Student: The target, a bacterial CopG family transcriptional regulator, has this sequence: MEQRIGIVAIIIDRPASVADVNLILHEHADLIVGRMGLPKAAPGIAVISLVVLGYQDKISSLSGKLGQVSGVVCNTVYSKHRVDA

The starting design, a 94-residue minibinder, reads: SNFLTPAQIMAELLGLAQELKGVIRRSGSQEEAARAVARRVREAAAWIRRRLPPGTRVTASSRVRRLPDGRHRATVDMTVDDVEFQVNAAARLN

Co-folded model of the target and the binder:
């Protein structure tokens, strides 16, 4: 059991979905080391980039929940190196 | 002119988060940690502001709260024009 560090890229092209995304991120705050957001990256488009640290199944659960939100596309990139617990 | 990019700002803030763990560890109370974190964040914001184009709007704020496991978490919020940044760092007090 080891922790992973990764980046979660989030693109939101439905403004009504921003609240749902923020709720999900709040619920997973323990995974999020850093977050960068552009609330109006383009008209009607918000972008969030996360630096996450946690067990891979927890990070995958976060990504899965985000991907189920209407108008949200997300992708996760993991470091090849693992962080020992 | 060689101004900081958003990626470089994020890297600086991630480094700050690691440094803030040490700030928390050296503090004897939540109130002391909050003051020390706020002071360090003001210094980091000033350093970043000097490396951005004139007229760039920079805001910075911080908070420290106790977690259920007894650690304290510092949260730093920073905006640079319309770009929003947040970093977190947690450690036990002295």
């Amino acid at each position: 059991m080891e922790q992973r560090i990764g980046i979660v890229a989030i693109i939101i092209d439905r403004p009504a979905s921003v609240a749902d995304v923020n709720l999900i991120l709040h619920e997973h705050a323990d995974l999020i080391v850093g977050r960068m957001g552009l609330p109006k990256a383009a008209p009607g488009i918000a972008v969030i980039s996360l630096v996450v640290l946690g067990y891979q199944d927890k990070i995958s659960s976060l990504s899965g929940k985000l991907g189920q939100v209407s108008g949200v596309v997300c992708n996760t990139v993991y470091s090849k190196h693992r962080v020992d617990a | 002119s060689n101004f900081l990019t958003p990626a470089q700002i994020m890297a600086e803030l991630l480094g700050l988060a690691q440094e803030l763990k040490g700030v928390i560890r050296r503090s004897g109370s939540q109130e002391e940690a909050a003051r020390a974190v706020a002071r360090r964040v003001r210094e980091a914001a000033a350093w970043i502001r000097r490396r951005l184009p004139p007229g760039t709007r920079v805001t910075a704020s911080s908070r420290v709260r106790r977690l259920p496991d007894g650690r304290h978490r510092a949260t730093v919020d920073m905006t640079v024009d319309d770009v929003e940044f947040q970093v977190n760092a947690a450690a036990r007090l002295n």

Where do they meet?

Tutor: Mainly along the target's strand from Val33 to Leu38, with Ile32, Pro39 and Val51 nearby. The binder's third strand pairs with it through backbone hydrogen bonds, from Glu84, Gln86 and Asn88 to the target's Gly37, Arg35 and Val33, respectively. The binder's first helix lies alongside. All structures and binding outcomes here come from computational prediction, not from experiments.

Student: With the starting design as the current lead, what does tyrosine in place of Val87 do?

Tutor: It is predicted to weaken binding. Valine rests against the target's Gly34, whereas the mutant has no reliable docked position. A large ring may not fit so near the paired backbones.

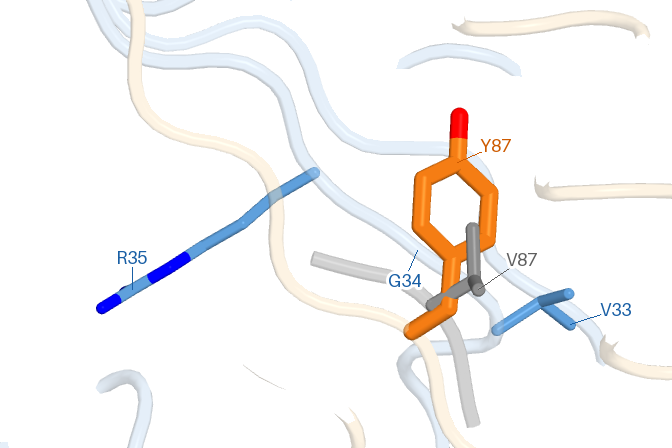
Tyrosine in place of Val87 near target Val33, Gly34 and Arg35, with the old side chain gray, the new one orange and target residues blue. Each close-up shows one of several predicted models, with close polar atoms joined by dashes; only those that persist from model to model count as bonds in the text.

Student: And phenylalanine in place of Pro6, with leucine in place of Val83?

Tutor: That mutant ranks lower. Pro6, in the first helix, grazes the target's Met36, while Val83 sits against Met36 and Leu38. The new complex is too uncertain to read, and either replacement could be responsible.

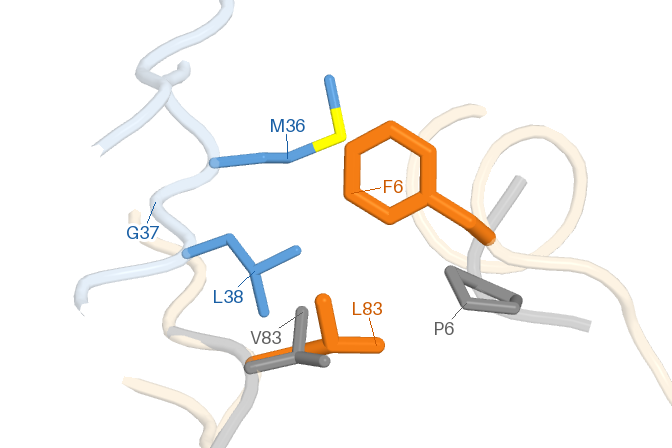
Phenylalanine in place of Pro6 and leucine in place of Val83, near target Met36, Gly37 and Leu38.

Student: What about arginine in place of Phe85?

Tutor: It is computed to be unfavorable. Phenylalanine covers the target's Met36, and with arginine no dependable arrangement emerges. A charged group probably suits that greasy surface poorly.

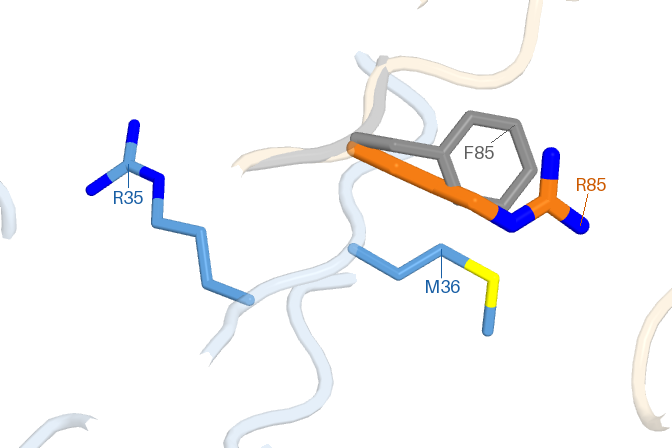
Arginine in place of Phe85, beside target Arg35 and Met36.

Student: Isoleucine in place of Gln86?

Tutor: This ranks lower, and the binder's placement becomes doubtful. Gln86 bonds to the target's Arg35 through its backbone, which isoleucine could also do, so the contacts leave the result unexplained.

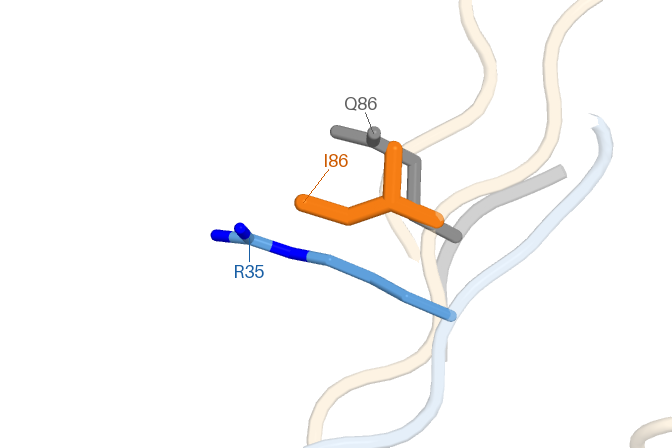
Isoleucine in place of Gln86, beside target Arg35.

Student: How about tyrosine in place of Asp82, plus alanine in place of Val87?

Tutor: The ranking hardly moves, so the starting design stays. Loop residue 82 goes from brushing the target's Gly37, Leu38 and Pro39 to resting on Leu38, while residue 87 loosens its contact with Gly34. A gain may offset a loss, or neither may matter much.

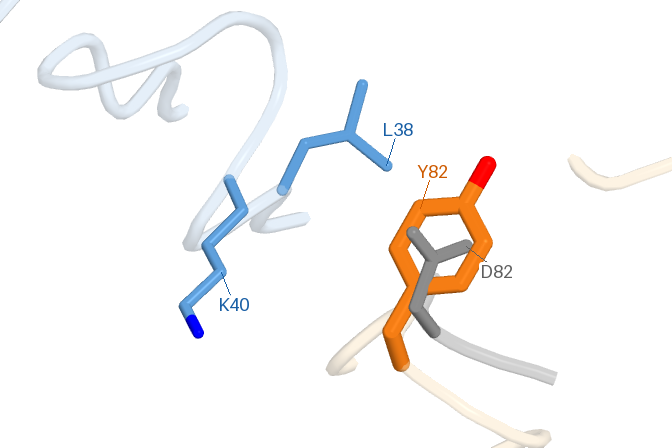
Tyrosine in place of Asp82, near target Leu38 and Lys40.

Student: What happens with phenylalanine in place of Met10?

Tutor: It is predicted to strengthen binding greatly, and becomes the current lead. From the first helix, methionine reaches only the target's Gly34, but the ring spreads across Gly34, Arg35, Met36 and Val51. Glycine has no side chain, so it likely leaves a hollow that a flat ring fills well.

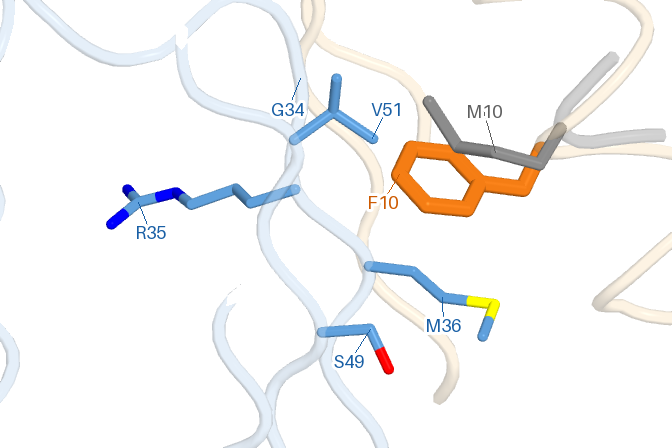
Phenylalanine in place of Met10, among target Gly34, Arg35, Met36, Ser49 and Val51.

Student: Tryptophan in place of Leu14?

Tutor: That ranks far lower. Leucine, a helical turn from Phe10, nestles against the target's Val51, and the mutant finds no convincing fit. Tryptophan is probably too bulky here.

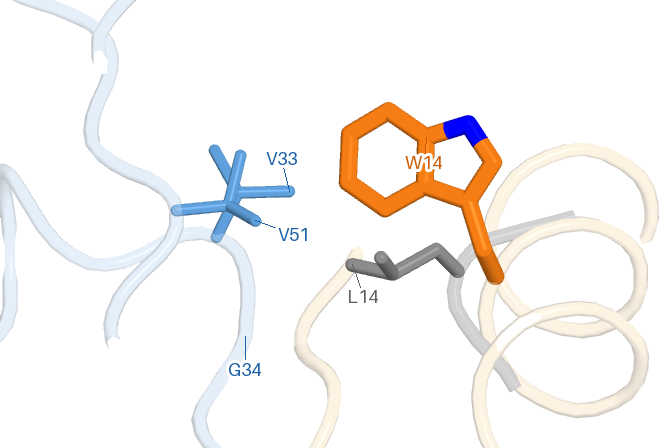
Tryptophan in place of Leu14, near target Val33, Gly34 and Val51.

Student: And methionine in place of Phe10, with lysine in place of the binder's Ala34?

Tutor: The pair is computed to be strongly unfavorable. Methionine keeps the target's Gly34 and Arg35 but loses Met36 and Val51. The binder's residue 34, in its second helix, has no consistent target contact either way. The missing ring is the likelier cause, though this mutant cannot separate the two.

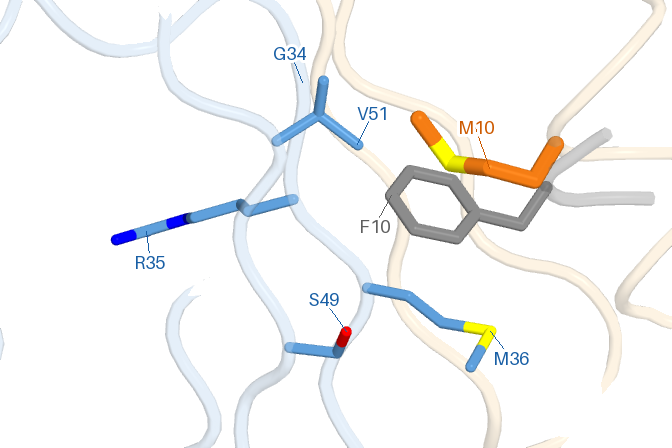
Methionine in place of Phe10, among target Gly34, Arg35, Met36, Ser49 and Val51.

Student: What does leucine in place of Phe10 give?

Tutor: A much lower rank, with no trustworthy complex. Leucine is hydrophobic too, but shorter and branched, so it presumably cannot cover the patch from the target's Gly34 to Val51 as the ring does.

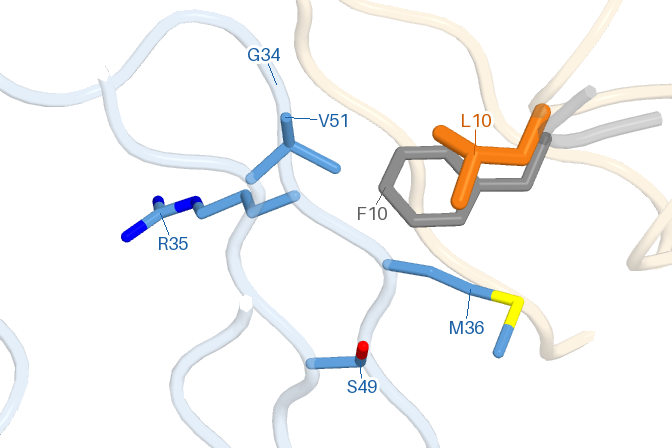
Leucine in place of Phe10, among target Gly34, Arg35, Met36, Ser49 and Val51.

Student: Tyrosine in place of Val83?

Tutor: This mutant ranks higher and takes over as the current lead, retaining Phe10. In the preceding design, valine contacts just the target's Leu38, whereas tyrosine reaches Met36 too. Its ring may bury more of that nonpolar surface.

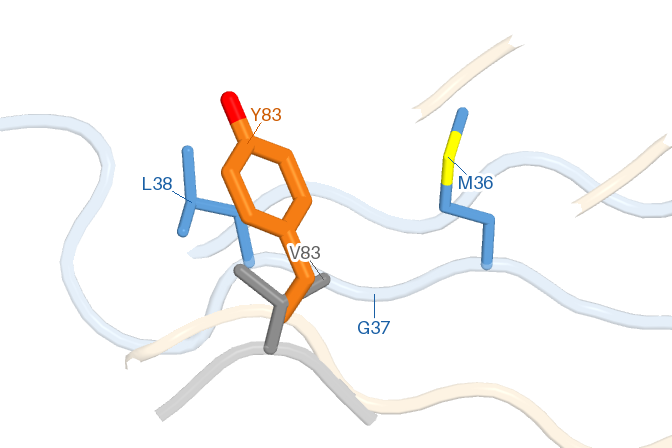
Tyrosine in place of Val83, near target Met36, Gly37 and Leu38.

Student: What about methionine in place of Phe10 on its own?

Tutor: It is predicted to weaken binding sharply. Methionine holds on to the target's Gly34 but gives up Arg35, Met36 and Val51. Losing the ring is therefore costly by itself, even with Tyr83 present.

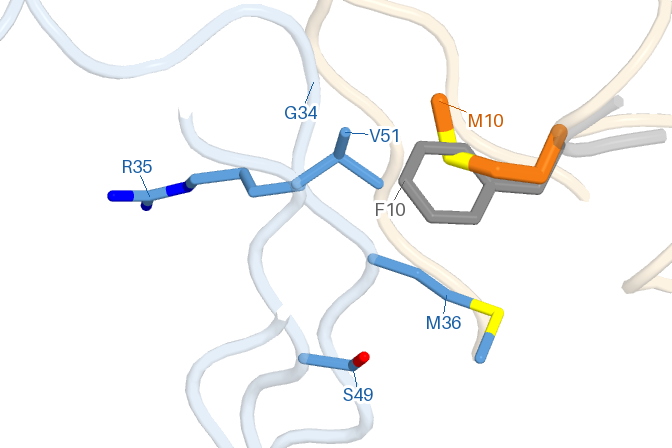
Methionine in place of Phe10, near target Gly34, Arg35, Met36, Ser49 and Val51.

Student: Aspartate in place of Phe10, together with lysine in place of Glu84?

Tutor: That ranks far lower, and the docking is unresolved. Aspartate would put a charge on the largely nonpolar patch the ring covers. Glu84 pairs with the target's Gly37 and leans on Pro39, but lysine's share of the loss is unknown.

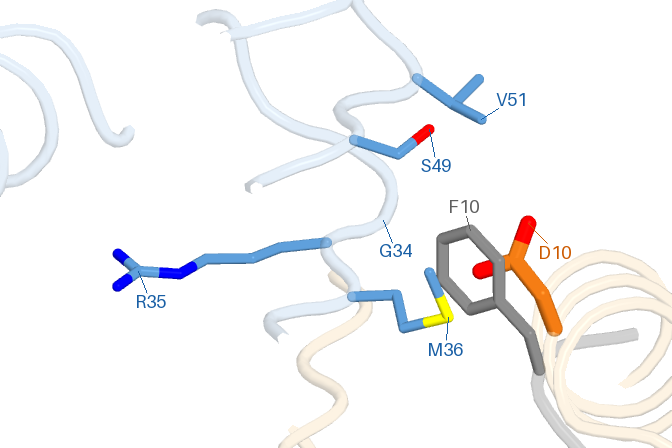
Aspartate in place of Phe10, near target Gly34, Arg35, Met36, Ser49 and Val51.

Student: And arginine in place of both Phe10 and Leu14?

Tutor: The combination is computed to be highly unfavorable, with no credible binding arrangement. In the current lead, Leu14 lies on the target's Val33 and Val51, next to the Phe10 patch. Burying positive charges there is probably costly, though their separate effects cannot be judged.

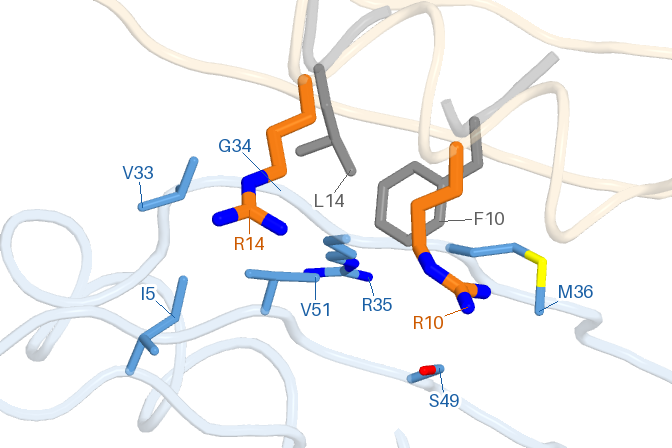
Arginine in place of Phe10 and Leu14, near target Ile5, Val33, Gly34, Met36 and Val51.

Student: Methionine in place of Phe85?

Tutor: It ranks about level, so Phe85 stays. Both side chains rest on the target's Met36, suggesting that this position needs hydrophobic bulk but not necessarily a ring.

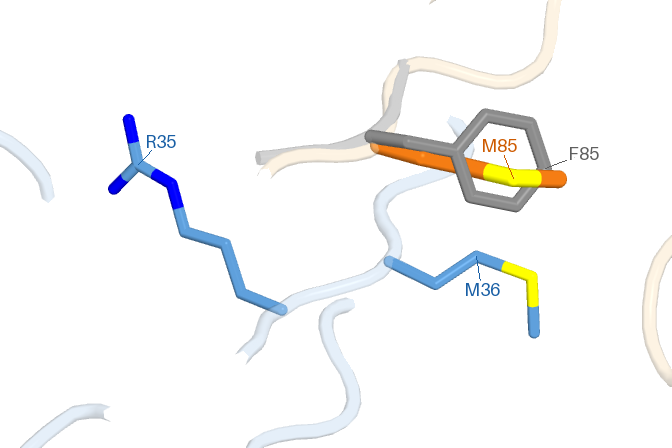
Methionine in place of Phe85, beside target Arg35 and Met36.

Student: How about alanine in place of Gln86, with isoleucine in place of Val87?

Tutor: Together they are predicted to strengthen binding, and both join the current lead. Alanine keeps the backbone bond to the target's Arg35 but drops glutamine's packing against it. Isoleucine, like valine in the preceding design, only skims Val33 and Gly34. These contacts do not account for the gain, and neither replacement can be credited alone.

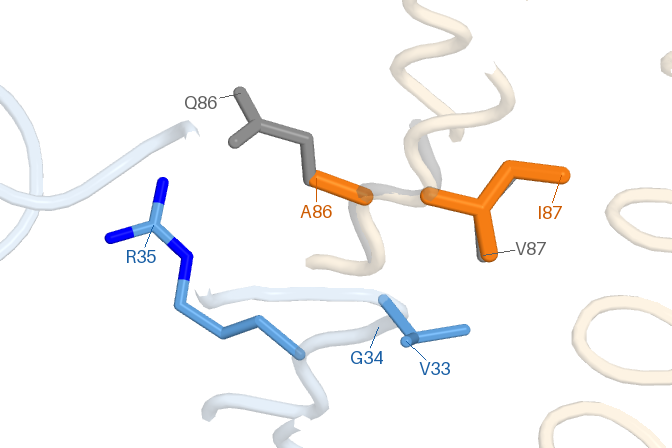
Alanine in place of Gln86 and isoleucine in place of Val87, along target Val33, Gly34 and Arg35.

Student: Valine in place of Ala44?

Tutor: The computed effect is negligible, and alanine stays. This position in the binder's second helix makes no lasting target contact with either side chain.

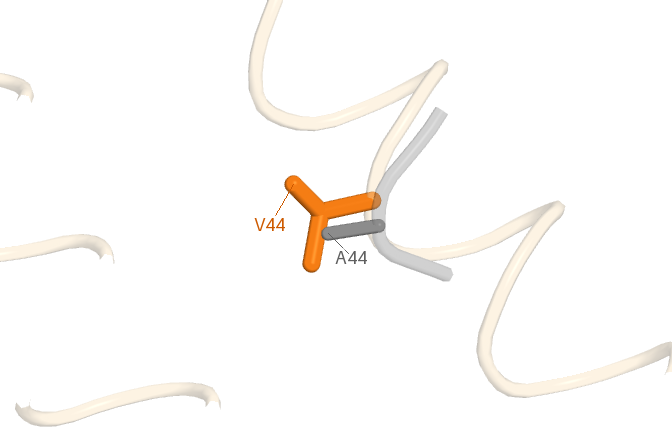
Valine in place of Ala44, with no target residue close enough to draw.

Student: Glycine in place of Phe85?

Tutor: That mutant ranks much lower and has no well-defined placement. Glycine removes the side chain covering the target's Met36, and its flexibility may also loosen the pairing strand.

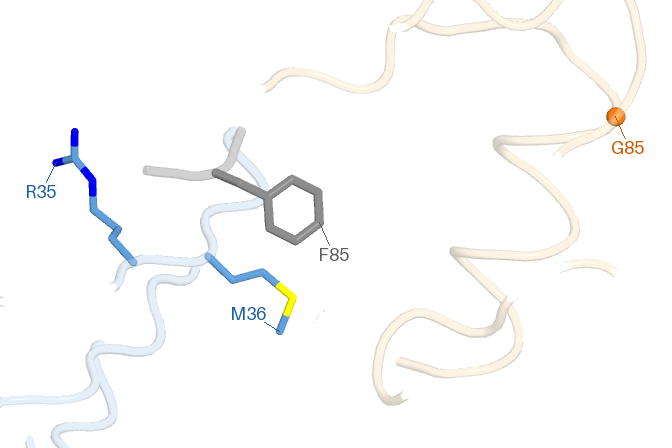
Glycine in place of Phe85, laid onto the earlier design's pose beside target Arg35 and Met36.

Student: And isoleucine in place of Arg73?

Tutor: Predicted binding is essentially unchanged, so arginine stays. From the binder's second strand, isoleucine settles onto the target's Ala29 and Asp30, which arginine only brushes. The binder's Arg71 also gains a salt bridge to Asp30, and its Asn88 packs against Ala29 and hydrogen-bonds to that residue's backbone. Added contacts at this edge do not translate into a better rank.

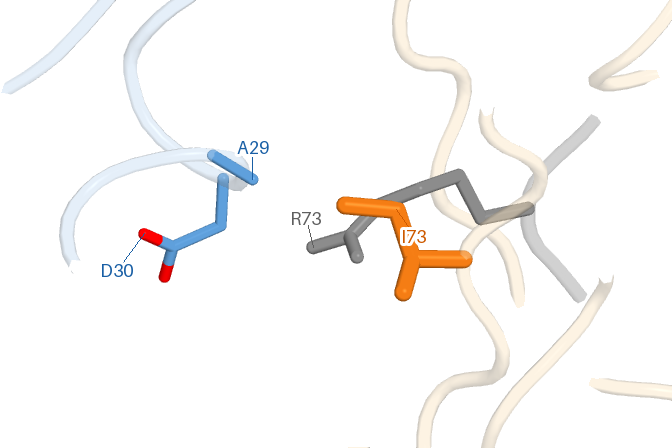
Isoleucine in place of Arg73, beside target Ala29 and Asp30.

Student: Which design is best overall?

Tutor: The one carrying Phe10, Tyr83, Ala86 and Ile87. It ranks far higher than the start, and its interface is confidently predicted. Its sequence is: SNFLTPAQIFAELLGLAQELKGVIRRSGSQEEAARAVARRVREAAAWIRRRLPPGTRVTASSRVRRLPDGRHRATVDMTVDDYEFAINAAARLN

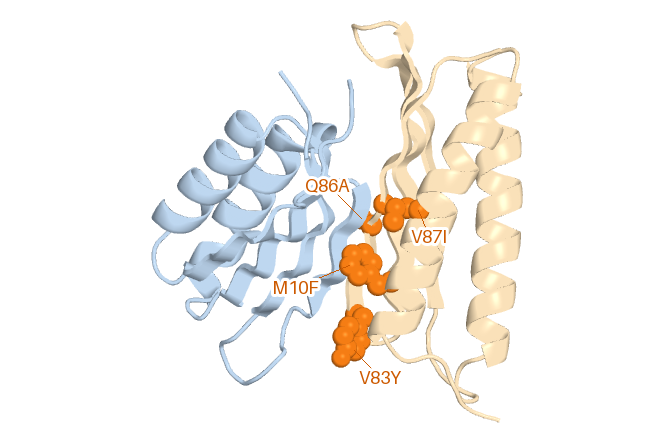
The final complex, with the target pale blue, the binder pale orange and side chains that differ from the start as orange spheres.

Student: So what does this target want from a binder?

Tutor: The predictions favor a paired strand backed by hydrophobic side chains. Binder positions 84, 86 and 88 supply backbone bonds to the target's Gly37, Arg35 and Val33, and Asn88 also bonds to the backbone of Ile32.

The clearest preference is phenylalanine at binder position 10, spanning the target's Gly34, Arg35, Met36 and Val51. Beside it, leucine at 14 suits Val33 and Val51. Phenylalanine or methionine at 85 covers Met36, and tyrosine at 83 is favored over valine, with Leu38 its steady partner in the final model. Alanine at 86 and isoleucine at 87 are supported only as a pair.

The predictions argue against methionine or leucine at 10, tryptophan at 14, arginine or glycine at 85, isoleucine at 86 and tyrosine at 87. Charges at 10 and 14 also look best avoided, though they appear only in double mutants.